# Nanobody variants against a clostridial Hpt domain-containing protein

Target, an Hpt domain-containing protein from Clostridia: MERFMGNEALLERMLKKFTQSNVQETLEEAVKNQDSKAALEASHTLKGMTANLSMSELTGLYTRQVEFLRSEDEESAFGLMEEITEEYQRMVQKILDTPW

Starting nanobody, numbered sequentially along the chain: EVQLVESGGGLVQPGGSLRLSCAASGFVFLIYDMYWVRQAPGKGLEWVATITYNGKNKYYVDSVKGRFTISRDNAKKSLYLQMNSLRAEDTAVYYCAKPAEILGEPVRNVEDLPYRGQGTLVTVSS

The two are predicted to dock like this:
Amino acid sequence: MERFMGNEALLERMLKKFTQSNVQETLEEAVKNQDSKAALEASHTLKGMTANLSMSELTGLYTRQVEFLRSEDEESAFGLMEEITEEYQRMVQKILDTPW
Amino acid sequence: EVQLVESGGGLVQPGGSLRLSCAASGFVFLIYDMYWVRQAPGKGLEWVATITYNGKNKYYVDSVKGRFTISRDNAKKSLYLQMNSLRAEDTAVYYCAKPAEILGEPVRNVEDLPYRGQGTLVTVSS
């Protein structure tokens, strides 16, 4: 929120784009297929996207998932998916419920 | 809501042992480095120990090295501090603590640990 306090129209547009992105679906499919390389690429992208939007909880989850994947701890990395999915859906719902 | 609940404090004689516990809820425990801090009577907060999110690294203030052991159980969302060979200067309220955000390095400044529980009192006295 702090980065965008001076321009609500820009913030609204960026958040709307986030809700329309398919990168989370890409991550979920990569994990389903146990494709760690694809999961790492998607997770790293989501880390950057959520960091730019100041979504600290999602950013923290993707940050640790990237670290687990880079250290070849797939069990811990994929074990985060339930919490990632829950927090992702919570954030999307929060954006959709925001009166602009 | 972040909740941290410390327990296991009490009155113990010098040379004794206590095991502190911290039950965590309201956040994803697995991804956070976790901390013990303490506040002796009339003193400010002091960092005591750190354990990384994955449990692989543990750090201690010099005055407790060799006597205290930090540990965690990610499945139970719990943090522990085993305190052996207790001394009078260990008398304090002990807090389990969490940073606001994921950081690249463990925190060494208690001002960066805004989430703490109510604490558990450890008194080391004859």

All structures and binding outcomes described here are computational predictions, not measurements.

## Trial 1: L30S

L30S, in the binder's CDR1, ranks far lower than the starting design. L30 rests against L80 on a target helix, whereas the serine variant cannot be placed reliably on the target. A small polar side chain probably cannot replace this hydrophobic pairing.

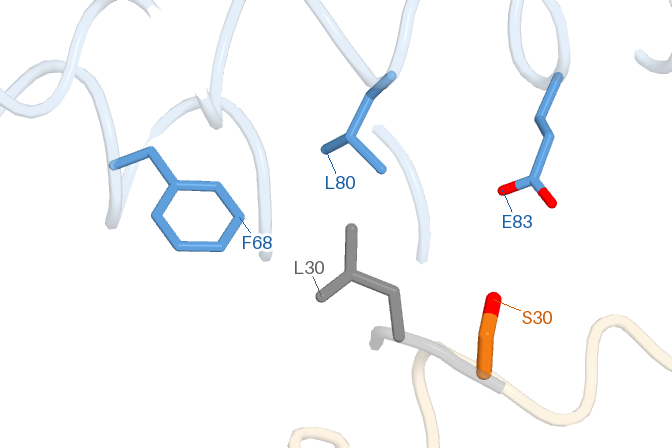
L30S near target F68, L80 and E83, with the old side chain in gray, the new one in orange and target residues in blue. These views use one predicted model apiece and draw its polar contacts as dashes; the text goes by what most predictions agree on, which may be fewer bonds.

## Trial 2: Y32H

The CDR1 change Y32H underperforms the starting design in silico. Y32 only grazes target E57, and the histidine variant yields no dependable model of the complex, so the contacts do not explain the loss.

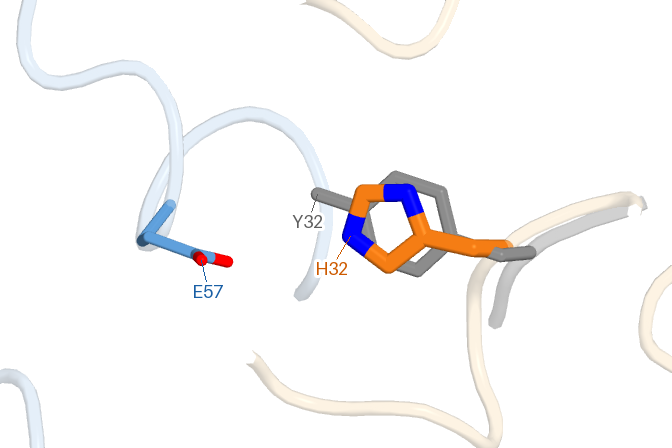
Y32H beside target E57.

## Trial 3: N54Y

In CDR2, N54Y is expected to hurt relative to the starting design. N54 sits at the edge of the interface, just brushing target F68. There may be too little room for an aromatic ring, although the variant's placement is too uncertain to tell.

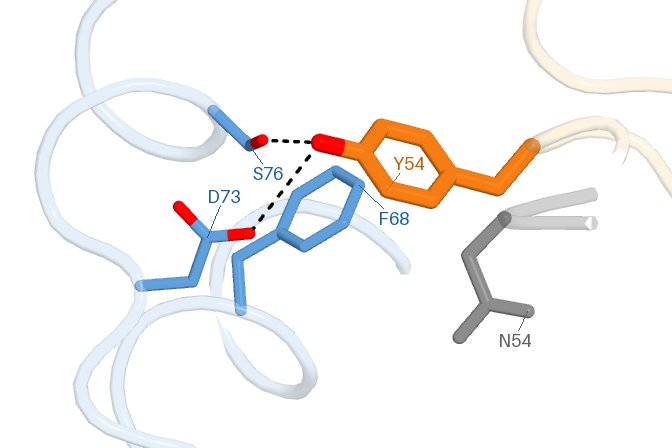
N54Y with target F68, D73 and S76.

## Trial 4: Y53A

Y53A, also in CDR2, is predicted to be severely damaging to the starting design. Y53 lies against target R64 and F68 and hydrogen-bonds to E67. Alanine has neither the ring nor the hydroxyl for these interactions, which may be why no convincing complex emerges.

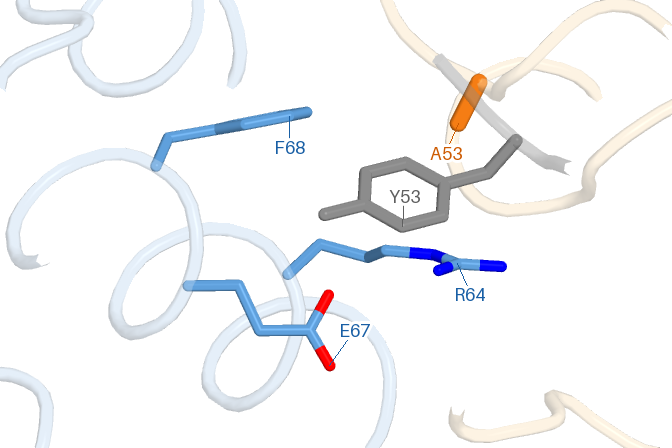
Y53A facing target R64, E67 and F68.

## Trial 5: I31L

The conservative CDR1 change I31L ranks far below the starting design. I31 nestles among target G60, L61, R64 and L80, and its backbone hydrogen-bonds to R64. Leucine keeps the size and hydrophobicity but moves the branch point, and the binding mode becomes uncertain. This suggests a site that selects for shape.

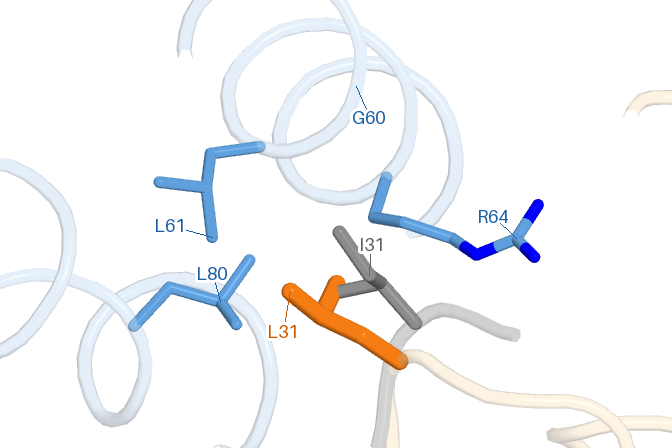
I31L among target G60, L61, R64 and L80.

## Trial 6: D33N

Compared with the starting design, D33N in CDR1 is predicted to be strongly deleterious. D33 forms a salt bridge with target R64, while the variant has no reliable bound structure. Asparagine is nearly the same shape but neutral, so the negative charge is probably what matters.

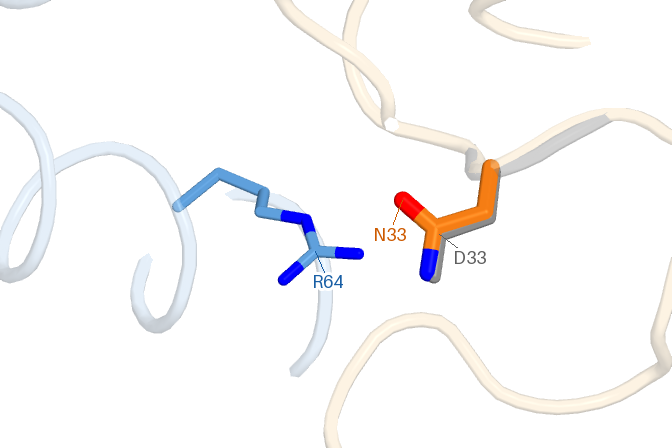
D33N and target R64, with the variant overlaid on the earlier design's pose.

## Trial 7: V28I

V28I in CDR1 is predicted to be neutral, and the starting design stays in place. V28 contacts target L61 and E83. Isoleucine keeps L61 but trades E83 for E57, while binder I31 loses touch with target L80. The extra carbon seems to redistribute the packing without improving it.

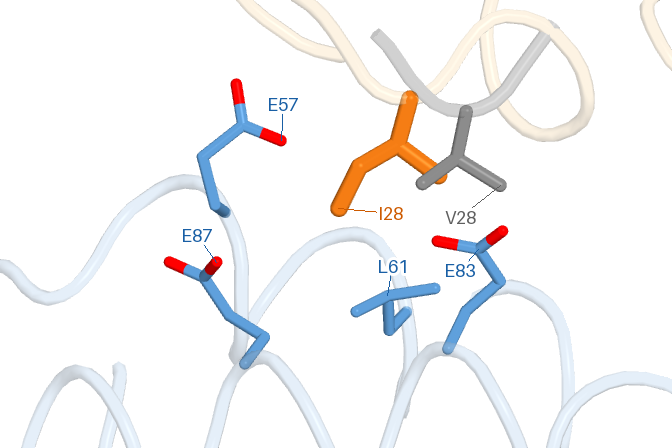
V28I with target E57, L61, E83 and E87.

## Trial 8: I31N

I31N underperforms the starting design by a wide margin in silico. It puts a polar amide where isoleucine meets target G60, L61, R64 and L80, and the complex is no longer modelled with confidence. Burying that amide beside leucines is likely to be costly.

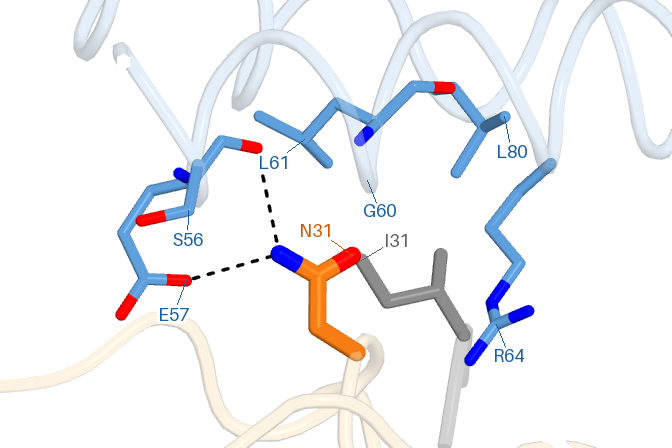
I31N among target S56, E57, G60, L61, R64 and L80.

## Trial 9: Y53W

With Y53W, the binder ranks much lower than the starting design. No trustworthy arrangement replaces the tyrosine's contacts with target R64, E67 and F68. Tryptophan is still aromatic, but it may be too bulky, and it has no hydroxyl to offer E67.

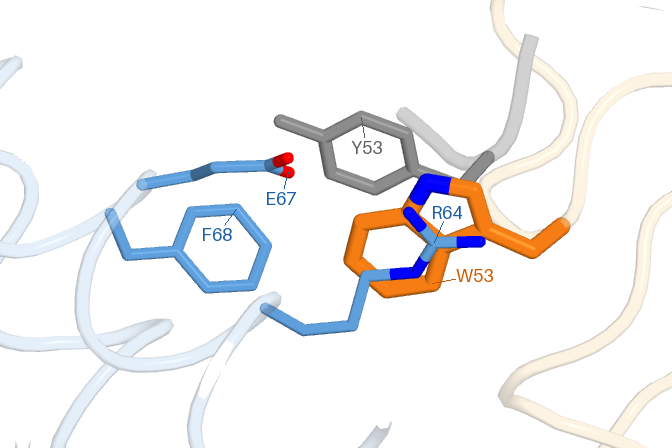
Y53W facing target R64, E67 and F68.

## Trial 10: V28Y

V28Y outperforms the starting design in silico and is carried forward as the best design so far. Tyrosine retains valine's contacts with target L61 and E83, extends to E57 and E87, and hydrogen-bonds to E87. Nearby, binder L30 picks up target E83, while binder I31 loses target L80. The gain plausibly comes from a ring that covers more helical surface while presenting a hydroxyl to a carboxylate.

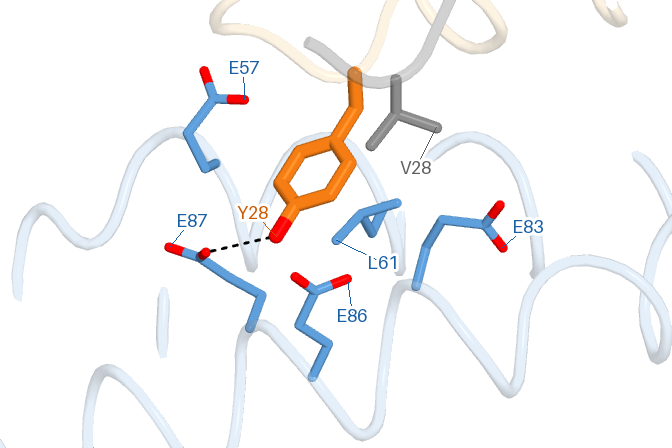
V28Y with target E57, L61, E83, E86 and E87.

## Trial 11: L30Y

Adding L30Y to the V28Y design is expected to hurt badly. L30 now leans on target L80 and E83, but with tyrosine the binder finds no well-defined position. Together with the serine result, this points to a need for a medium-sized aliphatic side chain.

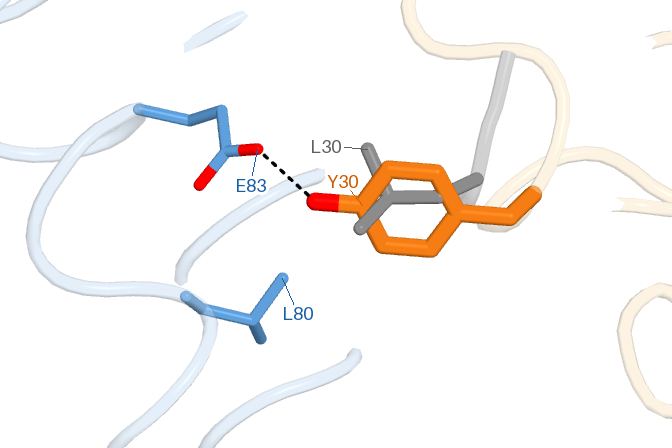
L30Y beside target L80 and E83.

## Trial 12: I102H

I102H, in CDR3, ranks lower than the best design so far. I102 sits against target G60 and R64. Histidine keeps G60 and hydrogen-bonds to the backbone of target S56, but its packing against R64 gives way to a hydrogen bond from its own backbone. Binder L30 also loses target E83. The new polar contacts apparently do not repay the lost packing.

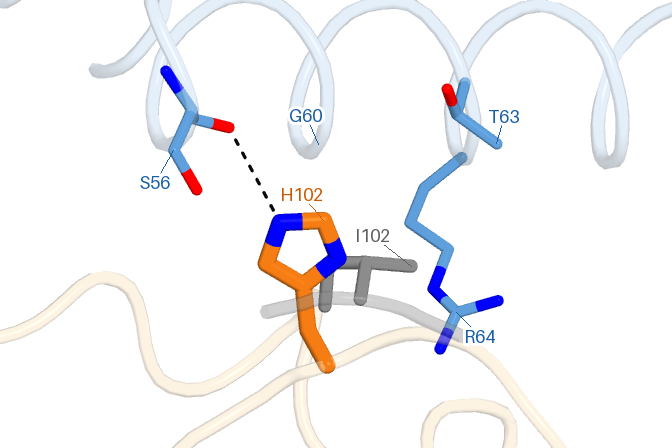
I102H with target S56, G60, T63 and R64.

## Trial 13: Y28R

Y28R is predicted to be highly damaging to the best design so far. Y28 spans target E57, L61, E83 and E87, an acidic neighborhood that might seem to suit arginine, yet the variant has no credible docked structure. A flexible, charged chain probably substitutes poorly for a ring over L61.

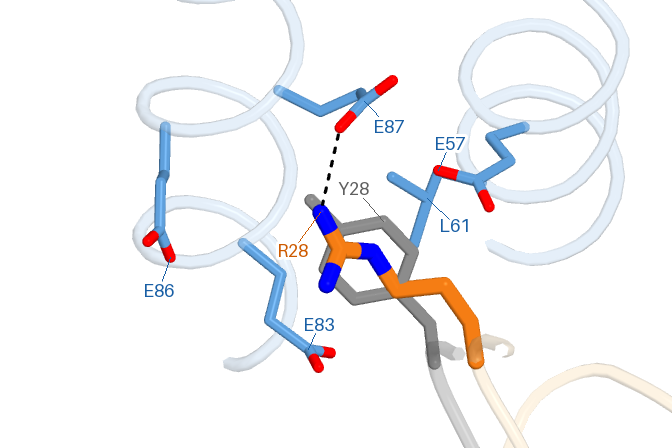
Y28R near target E57, L61, E83, E86 and E87.

## Trial 14: Y28T

Against the best design so far, Y28T ranks far lower. Its contacts cannot be assigned reliably. Threonine is probably too short to reproduce tyrosine's hydrogen bond to target E87, and it offers less nonpolar surface to target L61.

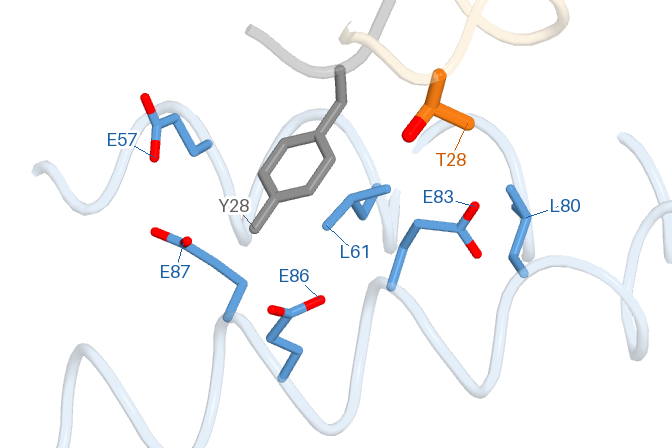
Y28T with target E57, L61, L80, E83, E86 and E87.

## Trial 15: I31V

In silico, I31V greatly underperforms the best design so far. Here I31 fits against target G60, L61 and R64, and removing just one carbon leaves the binder's placement in doubt. As with leucine and asparagine, the likely cause is a poor match to a site that needs isoleucine's length and branching.

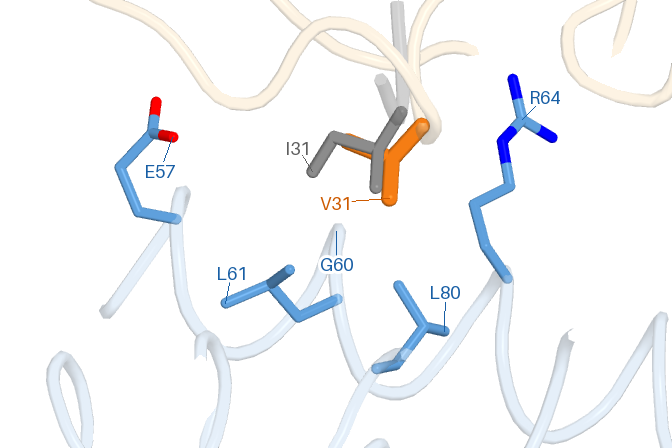
I31V among target E57, G60, L61, R64 and L80.

## Trial 16: Y53W with Y28 in place

Y53W, this time made in the V28Y design, is again predicted to be strongly deleterious. Y53 still engages target R64, E67 and F68, and the tryptophan variant again lacks a clear binding mode. The change in CDR1 does not appear to relax this requirement in CDR2.

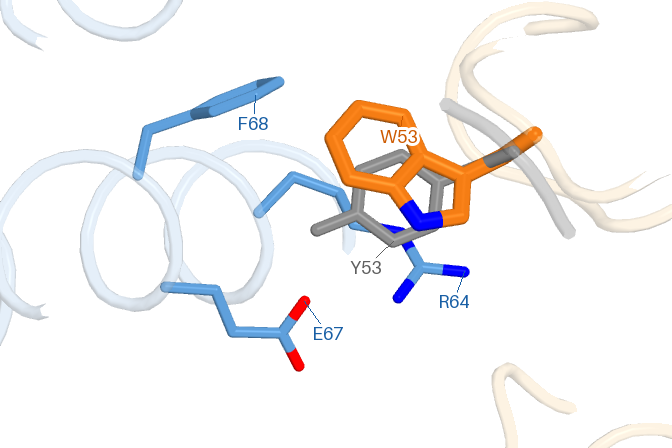
Y53W in the V28Y design, with target R64, E67 and F68.

## Trial 17: Y28W

Y28W ranks below the best design so far. Tryptophan keeps tyrosine's target partners, including the hydrogen bond to E87, and adds contact with E86 and a backbone hydrogen bond to E57. Binder Y32 settles against target E57, but binder L30 loses target L80. The larger ring may disturb that hydrophobic pairing at a cost greater than its added contacts are worth.

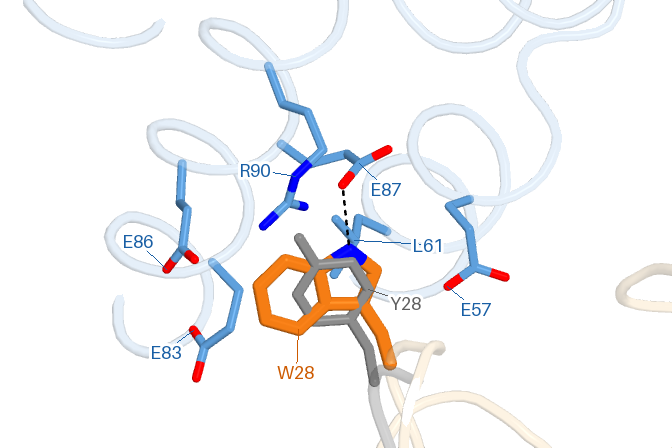
Y28W with target E57, L61, E83, E86, E87 and R90.

## Trial 18: G104E

The CDR3 change G104E is predicted to be advantageous and joins V28Y in the best design so far. G104 has no consistent contact with the target, whereas glutamate forms a salt bridge with K47 on a target helix. Elsewhere, binder E101 gains a hydrogen bond to target S56, and binder Y53 and I102 gain packing against target E67 and T63, respectively. The charge pair may anchor the loop and help seat its neighbors.

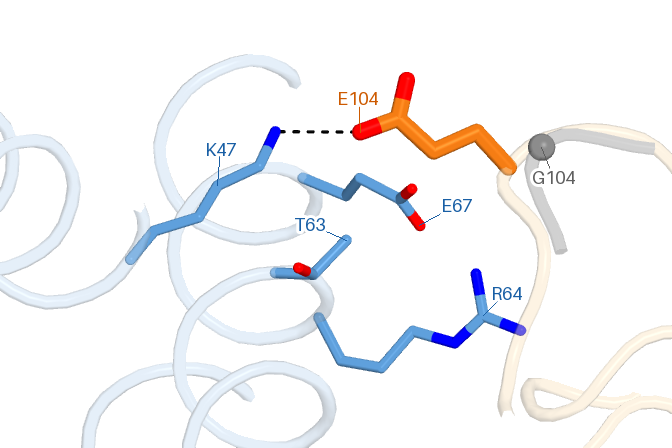
G104E with target K47, T63, R64 and E67.

## Trial 19: I102V

I102V ranks far higher than the best design so far and is kept. Valine touches the same target residues as isoleucine, G60, T63 and R64, while binder Y53 gives up its packing against target E67. These contacts do not explain so large a gain. A smaller nonpolar side chain may let the loop sit more comfortably against the helix, which would also fit the lower rank of histidine.

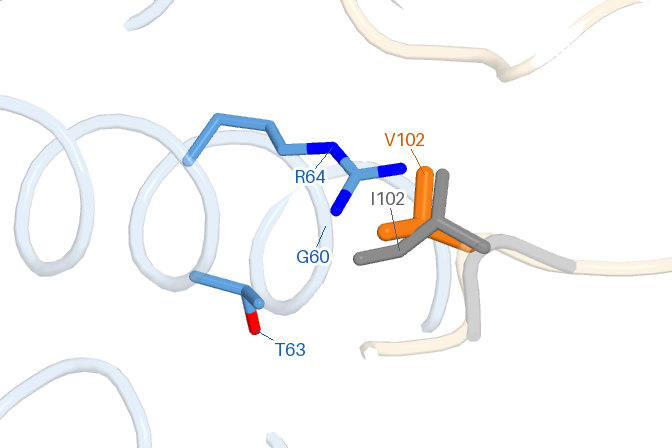
I102V against target G60, T63 and R64.

## V28Y, I102V and G104E together

The best design overall carries these three changes, ranks far higher than the starting design and has a confidently predicted interface.

Final sequence: EVQLVESGGGLVQPGGSLRLSCAASGFYFLIYDMYWVRQAPGKGLEWVATITYNGKNKYYVDSVKGRFTISRDNAKKSLYLQMNSLRAEDTAVYYCAKPAEVLEEPVRNVEDLPYRGQGTLVTVSS

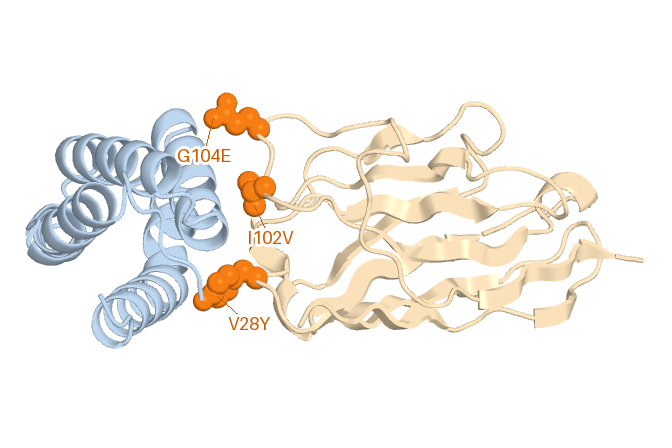
The final complex, with the target in pale blue, the binder in pale orange and the side chains changed by V28Y, I102V and G104E as orange spheres.

## What this target wants from a binder

The predictions favor a binder that surrounds target R64 on its helix. In the final model, binder D33 supplies the opposite charge, I31, Y53 and V102 enclose the side chain, and the backbones of I31 and L103 hydrogen-bond to it. The preferred residues are isoleucine at 31, an acid at 33 and tyrosine at 53, which also engages target E67 and F68. Even close substitutes at these positions rank far lower.

Around this core, the models favor tyrosine at binder position 28, covering target L61 and reaching E87, and leucine at 30 against target L80. In CDR3 they prefer a compact valine at 102 over target G60 and T63, and glutamate at 104 opposite target K47. Valine is tested only with E104 present, so its benefit may depend on that pairing.

The same predictions argue against serine or tyrosine at binder position 30, histidine at 32 or 102, tyrosine at 54, and replacing Y28 with arginine, threonine or tryptophan. On this surface, added contacts or a complementary charge seem to help only when the side chain's shape also fits.